The binder covers a mostly helical surface of a formate dehydrogenase from Actinomycetota, where aliphatic and aromatic side chains lie among polar ones and beside an arginine. The target sequence, which may be a single domain of the enzyme, is: MITERLVAMANQIALGVPDRRHVSEQVAVHLRSFWAPSMIDELAAYAPAHEGELQPEVLAALAVLRPQEVSHG

The binder is a nanobody (VHH) with this starting sequence: EVQLVESGGGLVQPGGSLRLSCAASGFTFSDDVMSWVRQAPGKGLEWVATIYDDGDFIDYVDSVKGRFTISRDNAKKSLYLQMNSLRAEDTAVYYCAKHAVSPRLGFYRGQGTLVTVSS

The two are predicted to dock like this:
Amino acid sequence: MITERLVAMANQIALGVPDRRHVSEQVAVHLRSFWAPSMIDELAAYAPAHEGELQPEVLAALAVLRPQEVSHG
Amino acid sequence: EVQLVESGGGLVQPGGSLRLSCAASGFTFSDDVMSWVRQAPGKGLEWVATIYDDGDFIDYVDSVKGRFTISRDNAKKSLYLQMNSLRAEDTAVYYCAKHAVSPRLGFYRGQGTLVTVSS
């Protein structure tokens, strides 16, 4: 339940950003400012195996916020 | 329409306590993850605490752990922040915020309540 809620909230933030040139940056600023670090950690841990469930700009924001969670082997 | 109204701020001495309240309306409060954030004079926003919709998960910024307690009463559509052992660096405007994002491009927060910790 919690992870599903985090995915939905993050996608809604990305889709709602008016300036489409800076969506990933604005998502990163929002998460850093208003989300608990544990929420960011949980979403970042979930994302690598489930990239199809997240907006591309959310994935980009998570890479900035939690660089170690985006390792691909 | 979504409304969040914070209250309970005031002037308090270091070491003192305050209890902040947030009255919510215009949405299904029991379905939302809620947070307190604060803004010290001349500073940016700082996340303080989050409580999940069922109350099973709670987290705090390190600087307030052990001193602040977030809680909610879903029947009263209310969010609370009990602040004990207050310090000068806790001086800020405190906002409650809901995390469900509307199509109007943002999160919702109230107008804030001022907490001043000064001897």

All structures and binding outcomes here are computational predictions, and none has been measured. Residues are numbered sequentially along each chain, without an antibody numbering scheme. Each candidate makes one or more swaps in the working design, the best binder so far, and is compared with it.

## Candidate 1: Y52G

Predicted binding to the target improves under Y52G. The CDR2 tyrosine rests against target I2 and M39, whereas glycine only grazes I2. The pose shifts: binder F57 takes over I2 and M39, and binder D32 forms a salt bridge with target R5, although framework contacts with target F34 and W35 are lost. Removing the ring may let its neighbours settle more favourably. Y52G enters the working design.

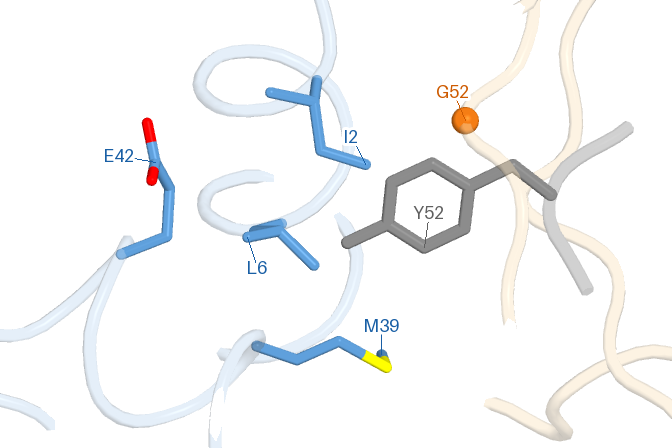
Y52G beside target I2, L6, M39 and E42, with the old side chain gray, the new one orange and target residues blue. The close-ups each come from a single predicted structure, whose polar contacts are dashed; some don't hold up in repeat predictions, and the text doesn't count them.

## Candidate 2: L105F

L105F seems to diminish predicted affinity greatly. This CDR3 leucine lightly touches target H30 and F34, while phenylalanine lies against V17 and Q26. The binder moves, regaining some framework contacts but separating its V33 from target M39 and its F57 from target S38. Accommodating the ring may pull it into a poorer position. Leucine stays.

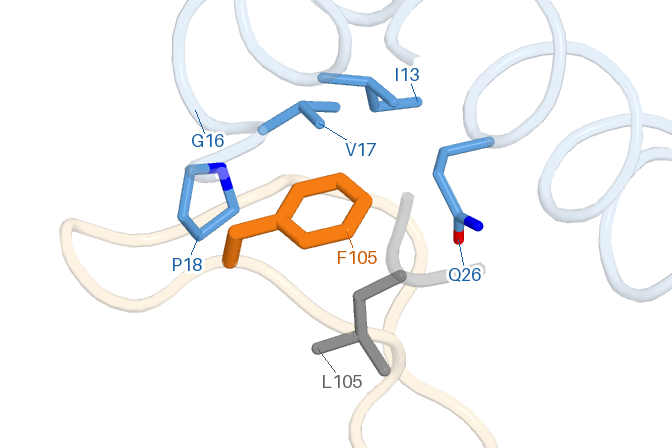
L105F near target V17, P18 and Q26, with the old binder laid onto the new pose.

## Candidate 3: D53L

For mutant D53L, modelled target binding is sharply diminished. The CDR2 aspartate brushes target M1 and I2, and leucine merely skims R5. As the pose shifts, the salt bridge from binder D32 to target R5 breaks, and binder D59 leaves target S38. Negative charge probably suits the arginine's surroundings better than a hydrocarbon does. The swap is dropped.

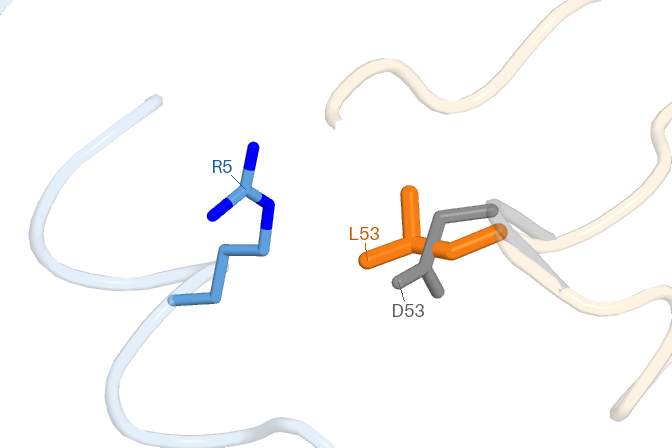
D53L beside target R5, with the old binder superposed on the new pose.

## Candidate 4: R104K

Were the binder to take on R104K, the expected result would be weaker binding. Neither side chain at this CDR3 position keeps a steady contact with the target, and both are positively charged. The contacts do not explain the decline, and the working design keeps arginine.

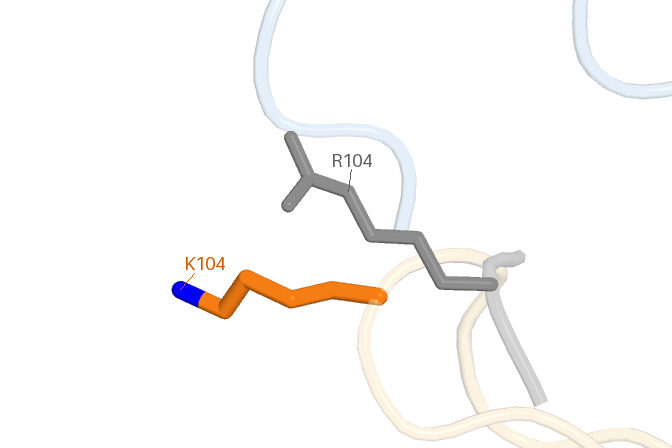
R104K, with no target residue near enough to be drawn.

## Candidate 5: L105I

Engagement of the target by the L105I variant is predicted to wane markedly. Isoleucine moves the side chain's branch closer to the CDR3 backbone and loses leucine's faint contacts with target H30 and F34. That seems too little to explain so large an effect, although the branching could alter the loop's preferred shape. L105 is retained.

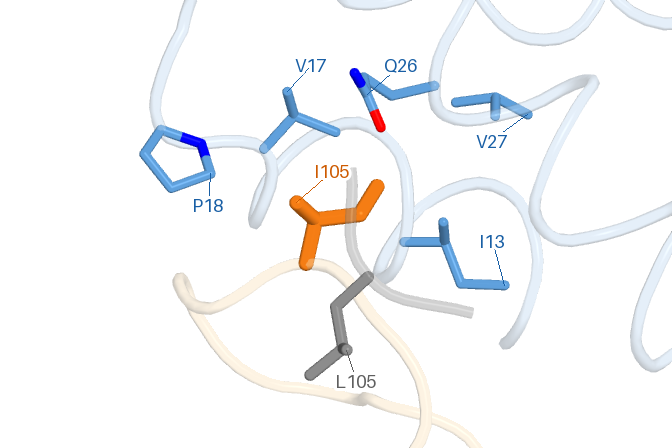
L105I near target I13, V17, P18, Q26 and V27, with the old binder laid onto the new pose.

## Candidate 6: V33F

What V33F does, in essence, is reduce computed binding. Valine in CDR1 meets target I2 and M39, and phenylalanine extends this to R5 and M9. CDR3 contacts change as well: binder H99 leaves target M9 for F34 and W35, and binder V101 leaves target Q12. These exchanges may offset the ring's wider coverage, but no clear cause stands out. The swap is set aside.

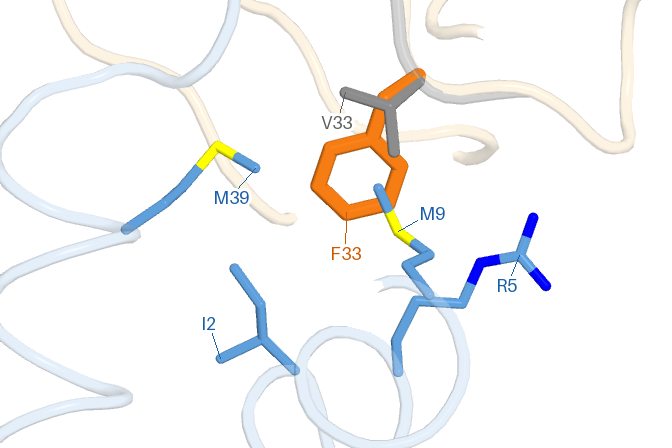
V33F among target I2, R5, M9 and M39, with the old binder superposed on the new pose.

## Candidate 7: H99L

Binding to the target under H99L is predicted to improve. The CDR3 histidine lies against target M9 and M39, whereas leucine settles against the rings of F34 and W35. In the shifted pose, binder S35 hydrogen bonds to the backbone of target F34 and binder V37 returns to that residue, while binder D32 loses its salt bridge. A nonpolar side chain plausibly suits this aromatic patch better than an imidazole. H99L joins Y52G in the working design.

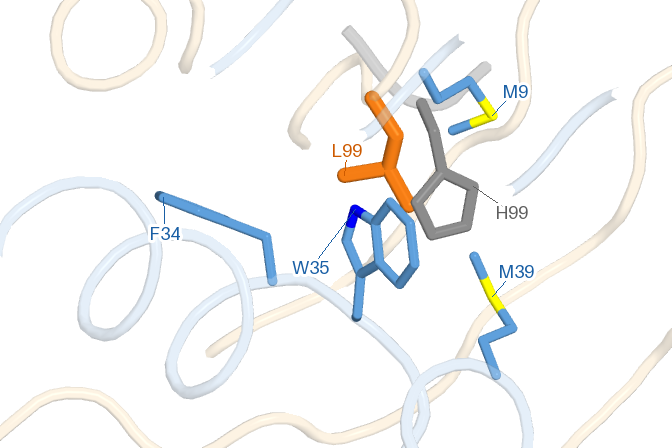
H99L with target M9, F34, W35 and M39.

## Candidate 8: D53L and L99N

Together, D53L and L99N seem to diminish predicted affinity severely. Binder D53 now forms a salt bridge with target R5, which leucine replaces with simple packing. In CDR3, asparagine keeps target W35, reaches M9 and makes a backbone hydrogen bond to H30, but gives up F34, and the pose shifts. Both the lost charge pair and the amide in a hydrophobic patch could contribute. Neither swap is kept.

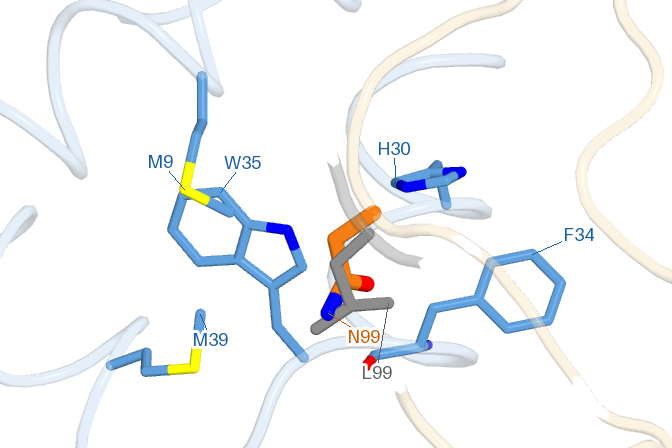
L99N with target M9, H30, F34, W35 and M39.

## Candidate 9: P103H

In mutant P103H, computed target binding is essentially preserved. The CDR3 proline grazes target G16, and histidine makes similarly faint contact with Q12, L15 and G16, while binder V101 loses target Q12. Neither residue at position 103 appears to contribute much direct packing. The working design is unchanged.

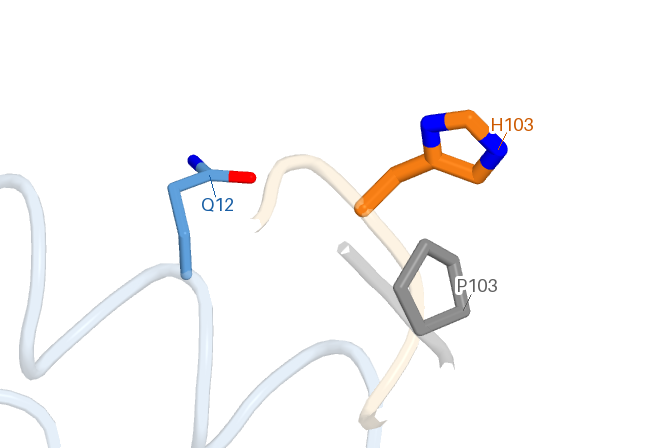
P103H beside target Q12, with the old binder laid onto the new pose.

## Candidate 10: D59L and V101T

Were the binder to adopt D59L and V101T, the predicted result would be a decline in binding. In CDR2, aspartate's hydrogen bond to target S38 gives way to leucine's nonpolar contacts with A36 and M39. In CDR3, threonine meets target M9 where valine meets Q12. Losing the hydrogen bond is a plausible cost, although the effects of the swaps cannot be separated. Both are dropped.

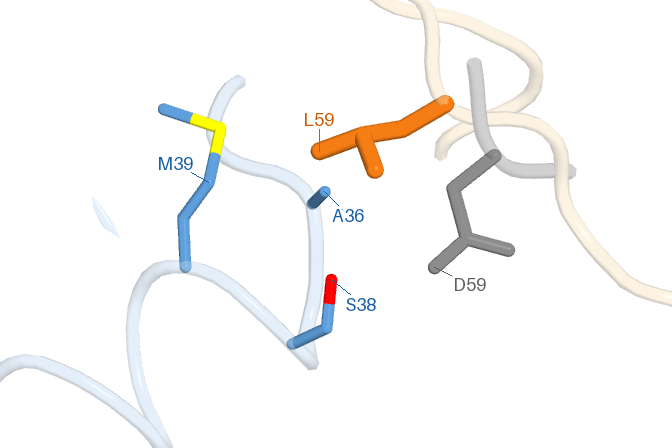
D59L with target A36, S38 and M39.

## Candidate 11: T50I and L105V

Modelled engagement of the target by the variant carrying T50I and L105V falls steeply. The CDR2 threonine brushes target F34, W35, A36 and M39, and isoleucine presses more firmly on A36 and M39. Valine in CDR3 skims target H30, where the working design's leucine has no steady contact. The pose shifts, and binder S35 and V37 both release target F34, which may outweigh the added packing. Either swap could be responsible, and neither is carried forward.

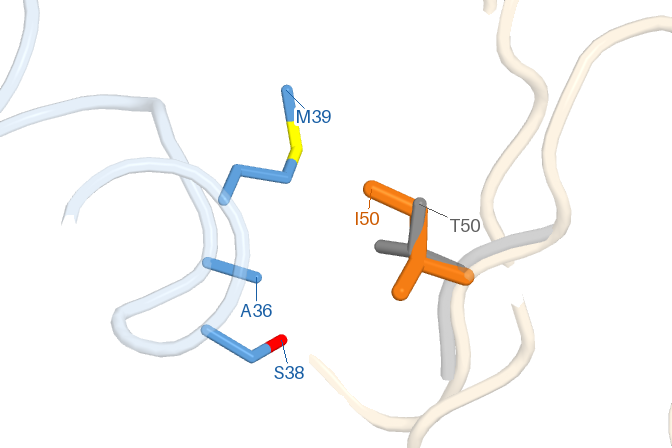
T50I near target A36, S38 and M39, with the old binder superposed on the new pose.

## Candidate 12: F57M

What F57M does is greatly reduce expected binding. The CDR2 phenylalanine covers target M1, A36 and M39, while methionine reaches I2, M39 and E42. Binder V33 and L99 also gain contact with target M39, so the interface is hardly stripped of packing. A flat, rigid ring may fit this surface better than a flexible chain. F57 remains.

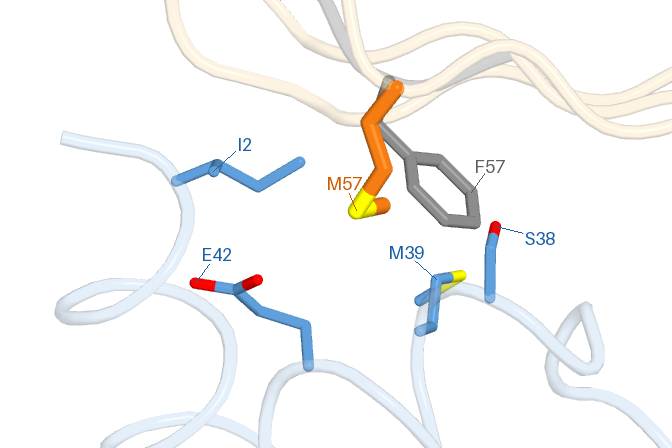
F57M near target I2, S38, M39 and E42, with the old binder laid onto the new pose.

## Candidate 13: L99H and P103K

Under the CDR3 swaps L99H and P103K, predicted binding is strongly impaired. Histidine keeps target F34 and W35 and adds M9, while lysine loses proline's light touch on target G16. Nearby, binder S35 and V37 let go of target F34, and binder W47 parts from target W35. A looser hold on the aromatic patch is the likely cost, though it cannot be assigned to one swap. Both are discarded.

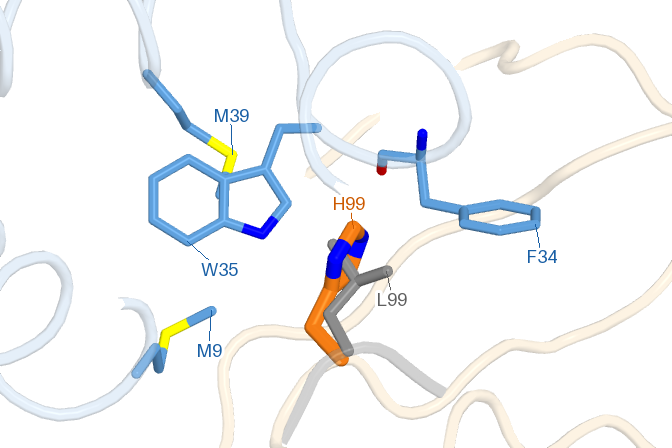
L99H with target M9, F34, W35 and M39.

## Candidate 14: D31P and V33W

The CDR1 pair D31P and V33W seems to enhance predicted affinity. Proline preserves the backbone hydrogen bond to target R5, which needs no acidic side chain. Where valine touches target M1 and M9, tryptophan spans I2, R5, M9 and M39. Binder F57 also gains target I2, and framework R109 gains target F34.

The broad indole may fill this surface well, yet phenylalanine reaches the same residues in candidate 6 and fares worse than valine. The difference could lie in the ring, the accompanying proline or the L99 now present. Both swaps enter the working design.

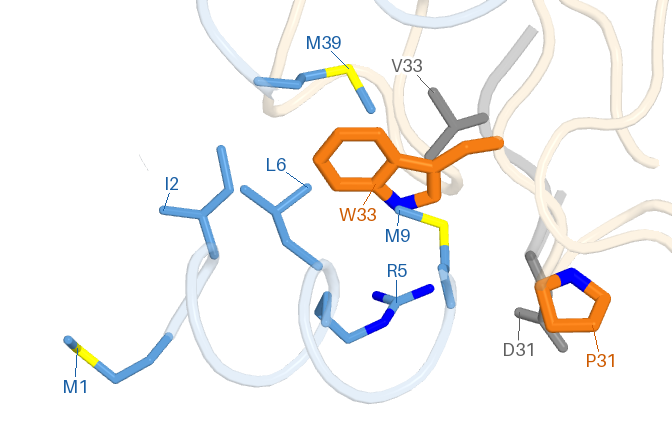
V33W and D31P with target M1, I2, R5, L6, M9 and M39.

## Candidate 15: L99H

For mutant L99H, computed target binding is diminished. Histidine retains target F34 and W35, adds M9 and hydrogen bonds to W35, but lacks the backbone hydrogen bond that leucine makes to target H30. Made alone, this CDR3 reversal supports the inference from candidate 7 that the patch prefers a nonpolar partner, even when a polar one finds a hydrogen bond. Leucine stays.

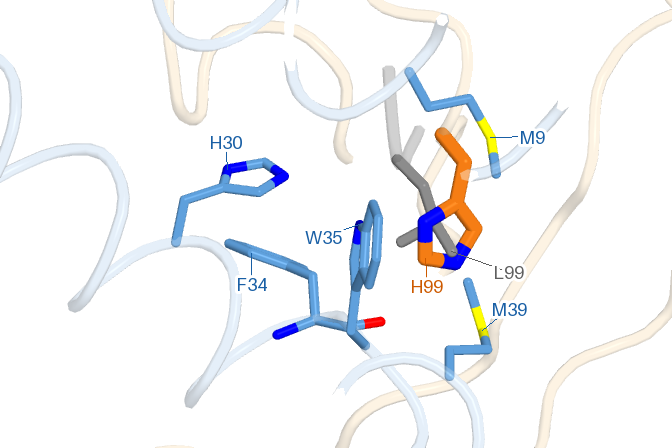
L99H with target M9, H30, F34, W35 and M39.

## Candidate 16: F57G

Were the binder to take on F57G, the expected result would be a large loss of binding. Phenylalanine lies across target I2, A36 and M39, whereas glycine makes no lasting contact. Binder W33 gains target L6, apparently too little to replace the hydrophobic cover of the CDR2 ring. The working design keeps F57.

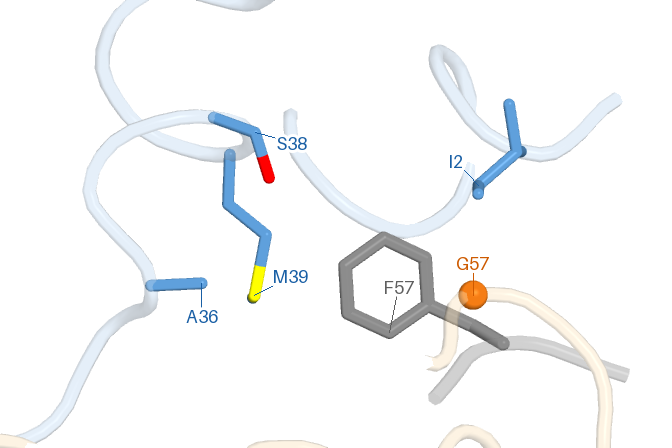
F57G with target I2, A36, S38 and M39.

## The final design and the target's preferences

The best design overall is candidate 14, which carries D31P, V33W, Y52G and H99L. It is predicted to bind far better than the start, with a confidently modelled interface. Its sequence is: EVQLVESGGGLVQPGGSLRLSCAASGFTFSPDWMSWVRQAPGKGLEWVATIGDDGDFIDYVDSVKGRFTISRDNAKKSLYLQMNSLRAEDTAVYYCAKLAVSPRLGFYRGQGTLVTVSS

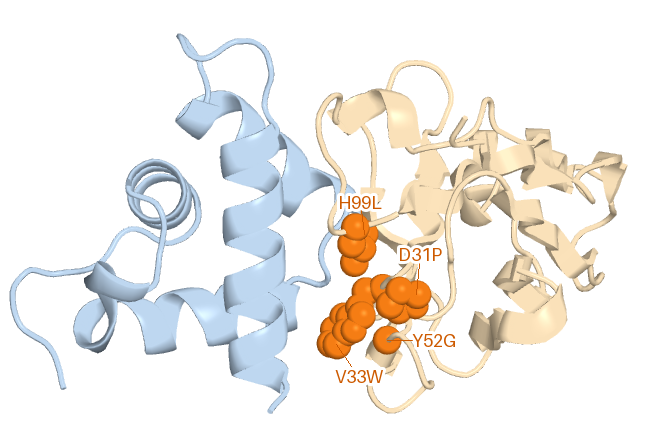
The final complex, with the target pale blue, the binder pale orange and side chains that differ from the start as orange spheres.

The predictions favour a binder that covers two neighbouring hydrophobic patches. Over target I2, M9, A36 and M39, they favour aromatic rings at binder positions 57 and 33, though tryptophan at 33 is supported only alongside P31 and L99. Nearby, glycine is preferred to tyrosine at binder position 52. Against target F34 and W35, they favour leucine at binder position 99, supported by framework V37, L45, W47 and R109 and by a hydrogen bond from binder S35. Around these patches, they favour keeping binder D53 for its salt bridge with target R5 and, less certainly, binder D59 for its hydrogen bond to target S38.

In the binder, the predictions disfavour removing the ring at 57, placing a polar side chain at 99 or replacing the charge at 53 with leucine. They also favour leaving R104 and L105 alone, since even conservative swaps there weaken modelled binding despite little direct contact with the target.